The target is a DUF4411 family protein from Nocardiaceae.

Target sequence: MTDLFVIDTNVLVLMKRYTPRDLHPSIWEAMENLVRAGRILMPRDVLEELDRVEDELAPWAKRLDGFVDEPTEADIEIVTEISDTYPLWVDGQQNAADPWVIAHAYRLGAIVVTDERAKGPGAAQKNLKIPNVAAPYGVRCITLNELGRQEGWQF

Starting minibinder sequence: DDDRVRELFYRAAESLQELRQEGGVSEDEEVEEIARVLQDLIDDSDDDDSHDVKRQAAIPFLYGIYKLRRRRRRRRRRRRRRRRRR

This is the structural model for those sequences.
Amino acid sequence: MTDLFVIDTNVLVLMKRYTPRDLHPSIWEAMENLVRAGRILMPRDVLEELDRVEDELAPWAKRLDGFVDEPTEADIEIVTEISDTYPLWVDGQQNAADPWVIAHAYRLGAIVVTDERAKGPGAAQKNLKIPNVAAPYGVRCITLNELGRQEGWQF
Amino acid sequence: DDDRVRELFYRAAESLQELRQEGGVSEDEEVEEIARVLQDLIDDSDDDDSHDVKRQAAIPFLYGIYKLRRRRRRRRRRRRRRRRRR
């Protein structure tokens, strides 16, 4: 069984910062191979967030056919449910795209790729992270390094 | 399909202008009226077979409505915090 992935914003931002293509071309080629295989997707709201915070990643993502996943009616329903359940988290300044990452992954049966780490059980709602909110939906989260290990990346 | 999306946009914009001309309507009520108009346009069909086509064409607008609703909730929370400090 071949896994499907949905990527969050910060993974790509950190890849560019710490493994820029001019110094680390192989990780970018490996990511692009997953995209070409239809195995990793970017929700539209992640693309929009990249465009606000970074000047090269959104054009890069747009050039990759099939990478950007448009929201469906089901995604809108799921994000609305998340916003009703976790309004303080959803309305957080840095969490605009995060509910969509979970919704697209839920609809697709996909694994979220994020380096966020779950907060402990006493955390205030506004401080929750993607893994905290994803768990009640049965949406699994893995880090970029875990993705690389799972996919056999060696650079 | 692009023509259907343009029609939905124009009718929603027209309804919002009429709502604003009435006055006294909160921004939250404006967003909900736009959402209602879009849903009514999707549901309004002489041919039941066209409902799925209209629903698919409305998705970009429903996506935008979600983002407007989020923006308005955040703005309302800032207003309520200021009122509590009075």
């Amino acid at each position: 069984m071949t896994d499907l992935f949905v990527i969050d914003t910060n993974v790509l931002v950190l890849m560019k910062r710490y493994t820029p293509r001019d110094l680390h071309p192989s990780i970018w080629e490996a990511m692009e191979n997953l995209v070409r295989a239809g195995r990793i997707l970017m929700p539209r709201d992640v693309l929009e967030e990249l465009d606000r915070v970074e000047d090269e990643l959104a054009p890069w993502a747009k050039r990759l056919d099939g990478f950007v996943d448009e929201p469906t009616e089901a995604d809108i329903e799921i994000v609305t449910e998340i916003s009703d359940t976790y309004p303080l988290w959803v309305d957080g300044q840095q969490n605009a795209a995060d509910p969509w990452v979970i919704a697209h992954a839920y609809r697709l049966g996909a694994i979220v790729v994020t380096d966020e780490r779950a907060k402990g059980p006493g955390a205030a709602q506004k401080n929750l992270k993607i893994p905290n909110v994803a768990a009640p939906y049965g949406v699994r989260c893995i880090t970029l390094n875990e993705l690389g290990r799972q996919e056999g990346w060696q650079f | 399909d692009d023509d259907r999306v343009r029609e939905l946009f124009y009718r929603a914009a027209e309804s919002l202008q009429e709502l604003r001309q009435e006055g006294g309507v909160s921004e939250d009520e404006e967003v909900e009226e736009i959402a209602r108009v879009l849903q009514d346009l999707i549901d309004d069909s002489d041919d039941d077979d066209s409902h799925d086509v209209k629903r698919q064409a409305a998705i970009p607008f429903l996506y935008g409505i979600y983002k407007l609703r989020r923006r308005r909730r955040r703005r309302r929370r800032r207003r309520r915090r200021r009122r509590r400090r009075r």

Structures and outcomes alike are computed, so each substitution's effect is predicted rather than measured.

The first trial makes R55P and Y66R in helix 3 of the starting binder, our initial reference. R55 forms a salt bridge with target E73, and Y66 packs against target V79 and W100. The variant is predicted to be strongly destabilizing for binding. It has no reliable placement, and either substitution could be responsible: proline disrupts helices, and arginine brings charge to a hydrophobic patch.

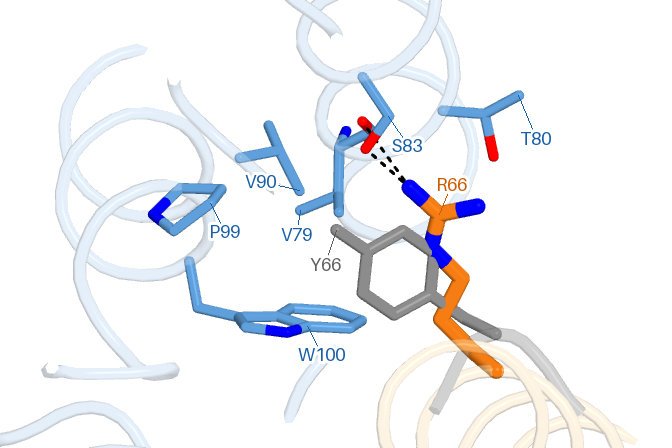
Y66R near target V79 and W100, with the old side chain gray, the new one orange and target residues blue. Here and below, any dashes link polar atoms that lie close in one sampled model; only those that persist from model to model count as bonds in the text.

Trial 2 pairs Y63L with K67F. Y63 lies against target R44, D45, E48, P71 and W100 and hydrogen-bonds to the two acids, which K67 also engages through salt bridges. The bottom line is much poorer predicted binding. The binder's position becomes uncertain, plausibly because neither new side chain offers those carboxylates a polar partner.

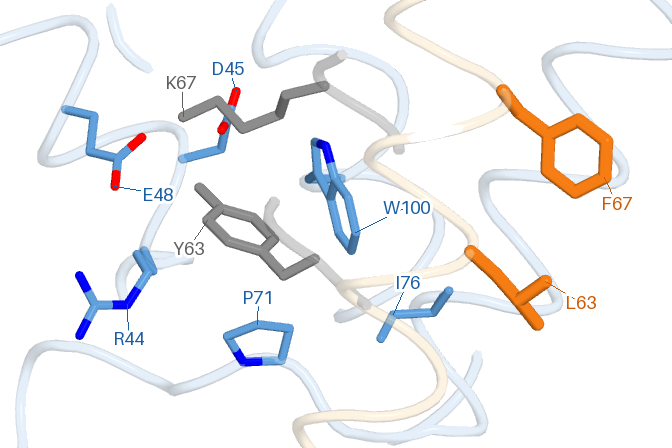
Y63L and K67F, laid onto the reference pose, near target D45, E48 and W100.

Trial 3 tries R55K and R70K. R55 pairs with target E73, while R70 hydrogen-bonds to the backbone of target V90 and G92 and rests on D91 and A96. Predicted binding goes down. No dependable pose emerges although both charges are kept, so charge alone seems insufficient to preserve this arrangement.

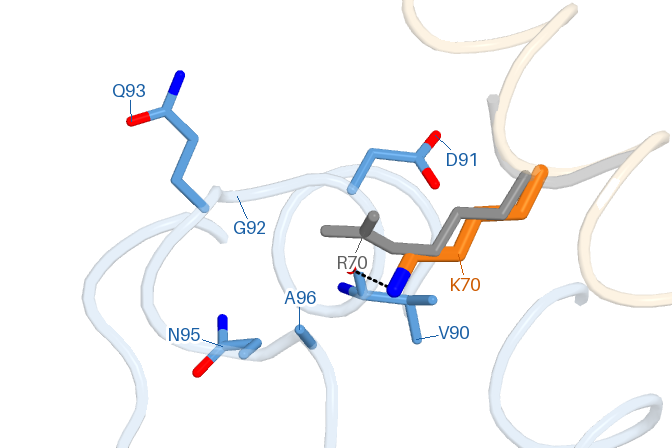
R70K beside target V90, D91, G92 and A96.

Trial 4 makes R70I alone, replacing the arginine that bonds to the target backbone at V90 and G92. Modelled engagement improves, and this becomes the reference. I70 packs against target V90, binder Y66 gains target T80 and S83, and binder R74 finds the backbone of target Q93. A compact hydrophobic side chain probably suits the valine and lets its neighbours settle closer.

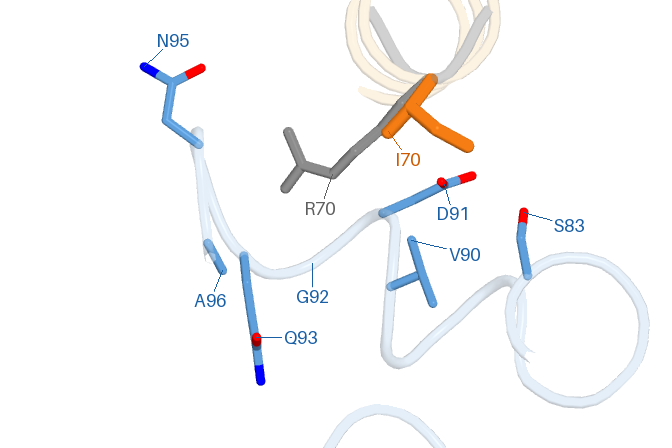
R70I among target S83, V90, D91 and G92.

Trial 5 combines R55W and R69I, replacing arginines that form salt bridges with target E73 and D84, respectively. The computed verdict is a gain, and both are carried forward. Neither new residue keeps a steady contact. Instead the binder's N-terminal end engages, with the D1 backbone hydrogen-bonding to target E73, V5 packing on E73 and L8 on E77. Binder Y63 loses its hydrogen bond to target E48, and Y66 leaves target V79 and T80. The benefit may come from this reseating, though I cannot assign it to either substitution.

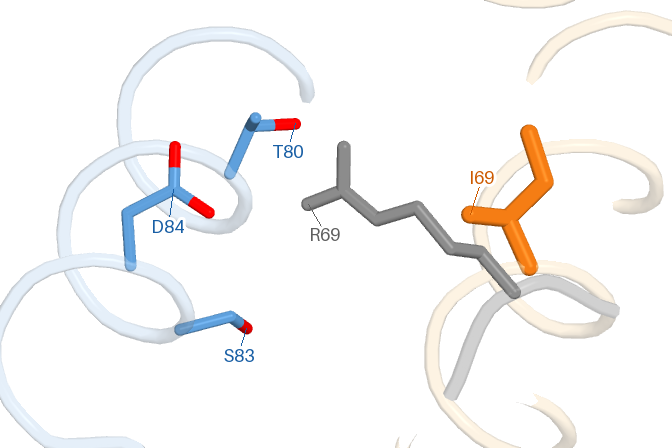
R69I near target T80, S83 and D84.

Trial 6 makes L68I, at a helix 3 position with no lasting target contact. The binder is expected to hold on more loosely than the reference does. I68 makes no lasting contact either, so the interface offers no explanation; perhaps the β-branched side chain sits less comfortably in the helix.

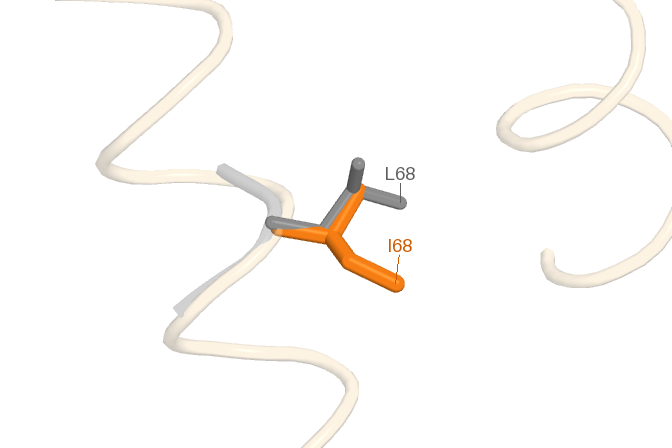
L68I, with no target residue close enough to draw.

Trial 7 brings L41I in helix 2 together with R74K in helix 3. L41 has no regular partner on the target, and R74 now simply rests against target D91. The variant is modelled as stabilizing for binding and becomes the reference. K74 keeps that packing and adds a hydrogen bond to the D91 backbone, while I41 stays off the interface and binder L62 eases away from target I76. The shorter lysine may fit better here, but its effect is not separated from that of L41I.

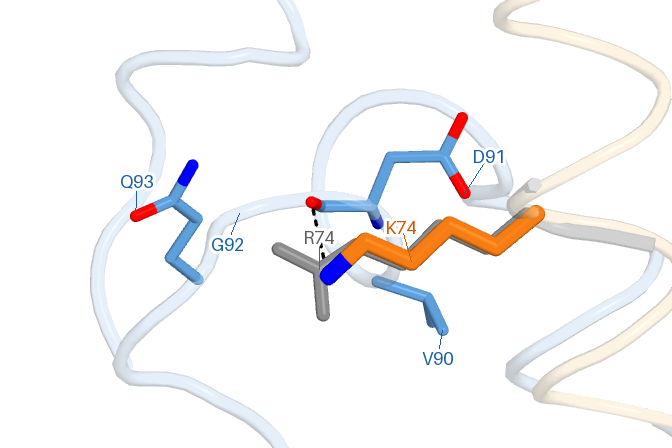
R74K beside target V90, D91, G92 and Q93.

Trial 8 tests R4Y and I70V. R4, in helix 1, packs on target E73 and forms a salt bridge with E77; I70 by now only grazes target V79, S83 and V90. The upshot is far poorer predicted binding. The model cannot place the binder with confidence. Losing the charge pair is a likely cause, although the smaller valine may contribute.

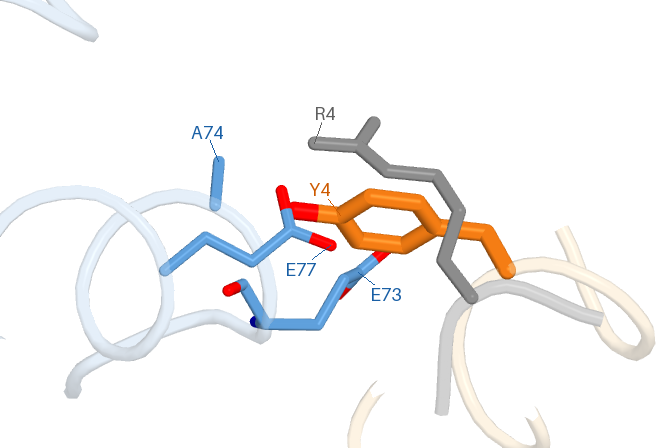
R4Y, laid onto the reference pose, near target E73, A74 and E77.

Trial 9 makes Q17E in helix 1 and A58L in helix 3, where neither original residue consistently touches the target. Predicted binding goes up, and the pair joins the reference. The new residues also stay clear of the target, so contacts do not explain the gain. An effect on the binder's own helix packing is possible.

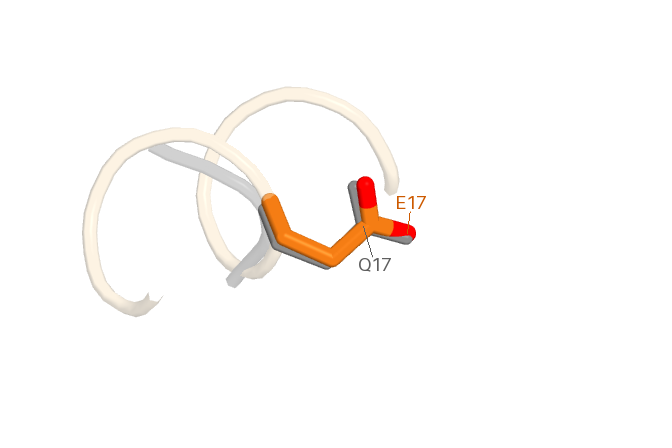
Q17E, with no target residue near enough to show.

Trial 10 pairs L8V with K74H. L8 lies across target E73, I76 and E77, and K74 packs on target D91 and bonds to its backbone. Computed engagement is sharply reduced. V8 no longer reaches E73, while H74 retains both kinds of contact with D91. Binder K67 loses target W100, and Y66 picks up T80. I suspect the shorter reach at position 8, though histidine also gives up most of the positive charge beside an aspartate.

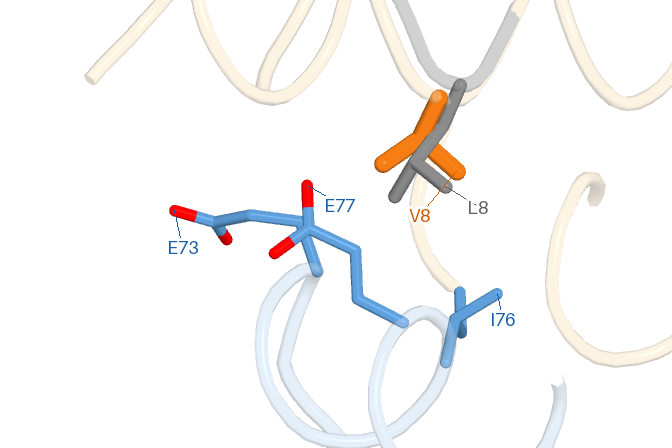
L8V against target E73, I76 and E77.

Trial 11 introduces R11Y and R81K. R11, in helix 1, just brushes target T80, and R81, late in helix 3, forms a salt bridge with target D91. The prediction is a loss. Y11 only skims T80 and D84, and K81 has no steady partner, although binder L62 regains target I76. Lysine may be too short to maintain the bridge from this position.

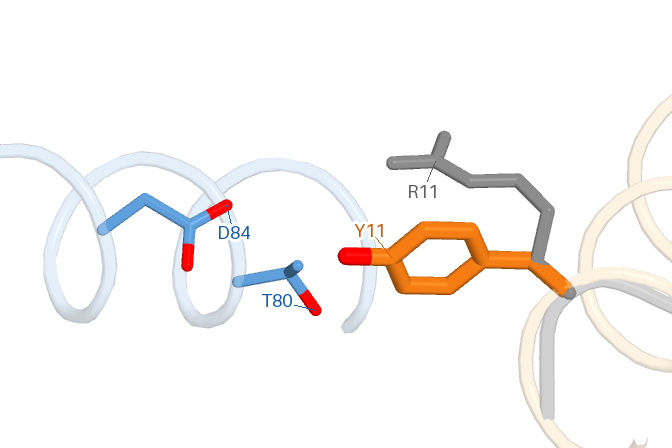
R11Y near target T80 and D84.

Trial 12 makes V5R and Y63S. V5 packs on target E73, while Y63 sits among target R44, D45, P71 and W100, hydrogen-bonding to D45 and once again to E48. The modelled grip is much looser than the reference's, and no convincing pose remains. Serine keeps a hydroxyl but lacks the ring's bulk and reach. Together with trial 2, this suggests the site wants both ring and hydroxyl, though each test includes another substitution.

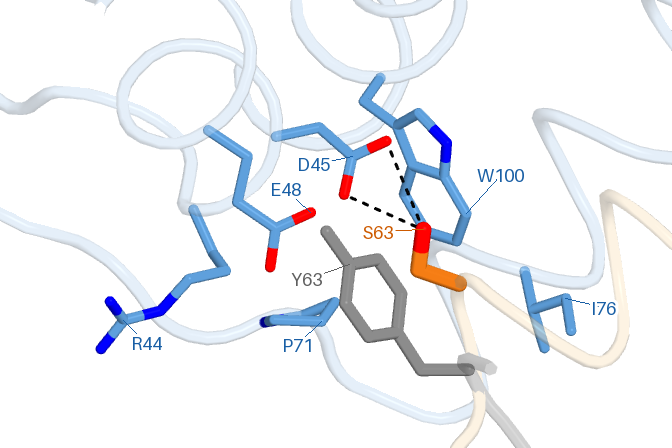
Y63S among target R44, D45, E48, P71 and W100.

Trial 13 combines L62T and Y66I. L62 makes only glancing contact with target I76, and Y66 packs against that same residue. The variant is predicted to be heavily destabilizing for binding. T62 and Y63 now pack on I76, and I66 moves to target W100. Binder K74 gains the target Q93 backbone, but Y63 loses its packing on target D45 and R81 its bridge to D91. The smaller, β-branched side chains may shift helix 3 at the expense of those anchors.

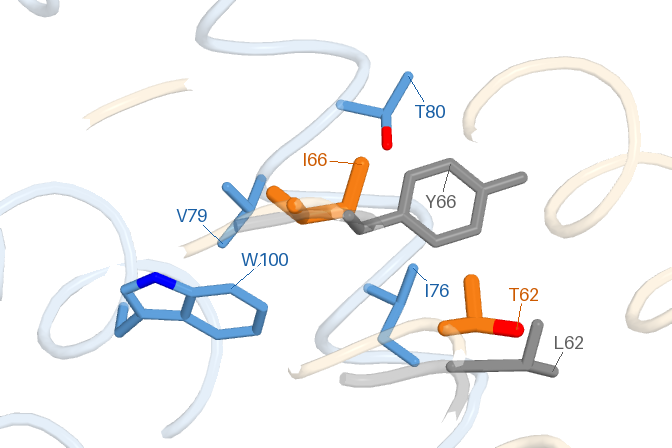
Y66I and L62T near target I76, V79, T80 and W100.

Trial 14 tries V5I and L8K in helix 1, where V5 touches target E73 and L8 spans E73, I76 and E77. Predicted binding comes out far poorer. I5 stays on E73, and K8 packs on E77 and forms a salt bridge with it, but leaves E73 and I76. Binder R4 also loses its packing on E73, while L62 closes on I76. The new charge pair apparently cannot replace leucine's broad packing, though V5I may share the cost.

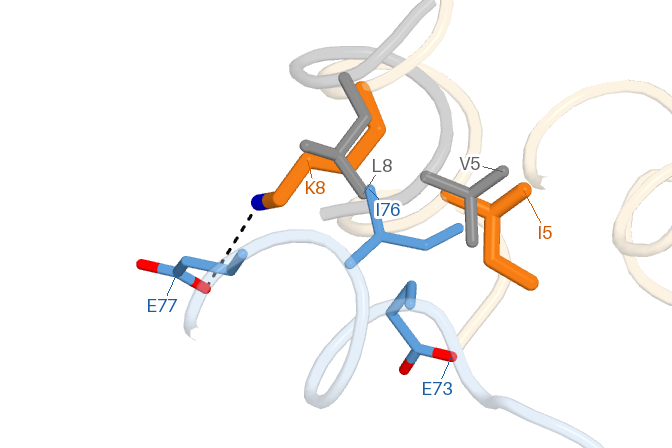
L8K and V5I beside target E73, I76 and E77.

Trial 15 again makes V5I, now with L62V. V5 rests on target E73, and L62 lightly touches target I76. Computed binding goes down steeply. I5 keeps E73 and V62 packs on I76, but as in trial 13, binder K74 gains the target Q93 backbone while R81 loses D91. That repetition suggests a short, branched residue at 62 shifts the helix, although V5I remains a suspect too.

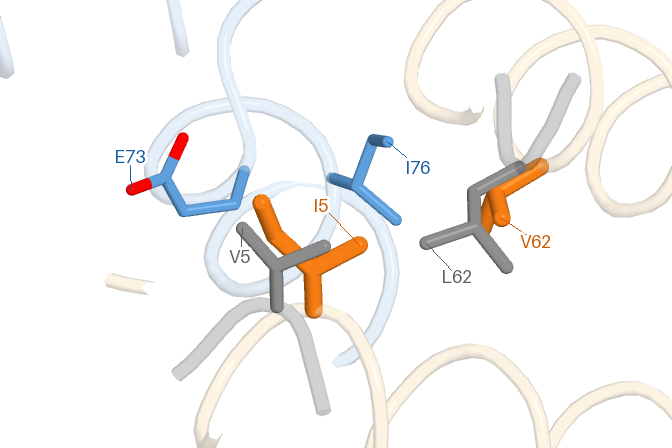
V5I and L62V near target E73 and I76.

Trial 16 pairs I59P with R81Y in helix 3. I59 packs on target T72, and R81 bridges to target D91. Predicted engagement is greatly reduced, with no trustworthy pose. Proline probably distorts the helix just ahead of Y63, and tyrosine cannot supply the salt bridge.

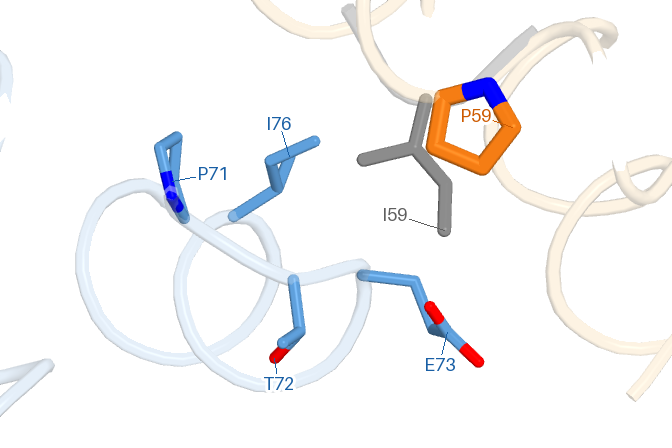
I59P near target P71, T72, E73 and I76.

The best design is therefore the one from trial 9, carrying Q17E, L41I, R55W, A58L, R69I, R70I and R74K. It has a confidently modelled interface and is predicted to bind far better than the start.

Final sequence: DDDRVRELFYRAAESLEELRQEGGVSEDEEVEEIARVLQDIIDDSDDDDSHDVKWQALIPFLYGIYKLIIRRRKRRRRRRRRRRRR

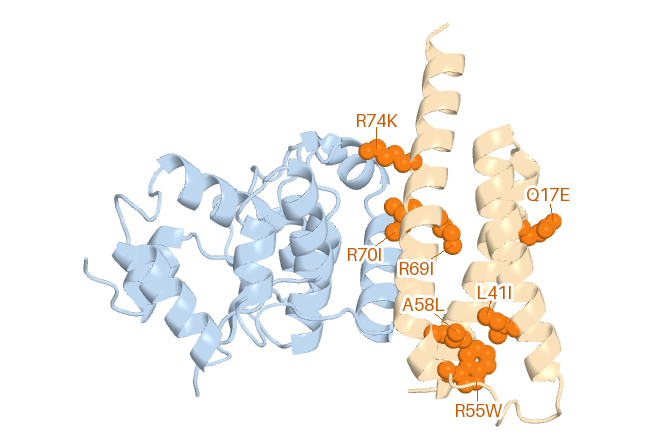
The final complex, with the target pale blue, the binder pale orange and side chains that differ from the start as orange spheres.

The predictions favor a binder that lays an unbroken helix 3 along this acidic surface. At its centre, they prefer tyrosine at binder position 63, packing among target R44, D45, P71 and W100 and hydrogen-bonding to D45 and E48, with K67 pairing with the same acids. Binder I59 covers target T72, and the aromatic Y66 covers I76, with leucine preferred alongside at 62. Further along, isoleucine does better than arginine at 70, and the basic K74, R77 and R81 gather around target D91. From helix 1, the predictions favor R4 for target E77, a small valine at 5 against E73, and leucine at 8 reaching across to I76.

They disfavor proline in helix 3, removing the rings at 63 and 66, shortening or charging position 8, and giving up the positive residues at 4, 67 and 81, although all of this rests on paired substitutions. Not every salt bridge is needed, since those from binder positions 55 and 69 prove dispensable in the model. Positions away from the interface also deserve care, as even the conservative L68I lowers predicted binding.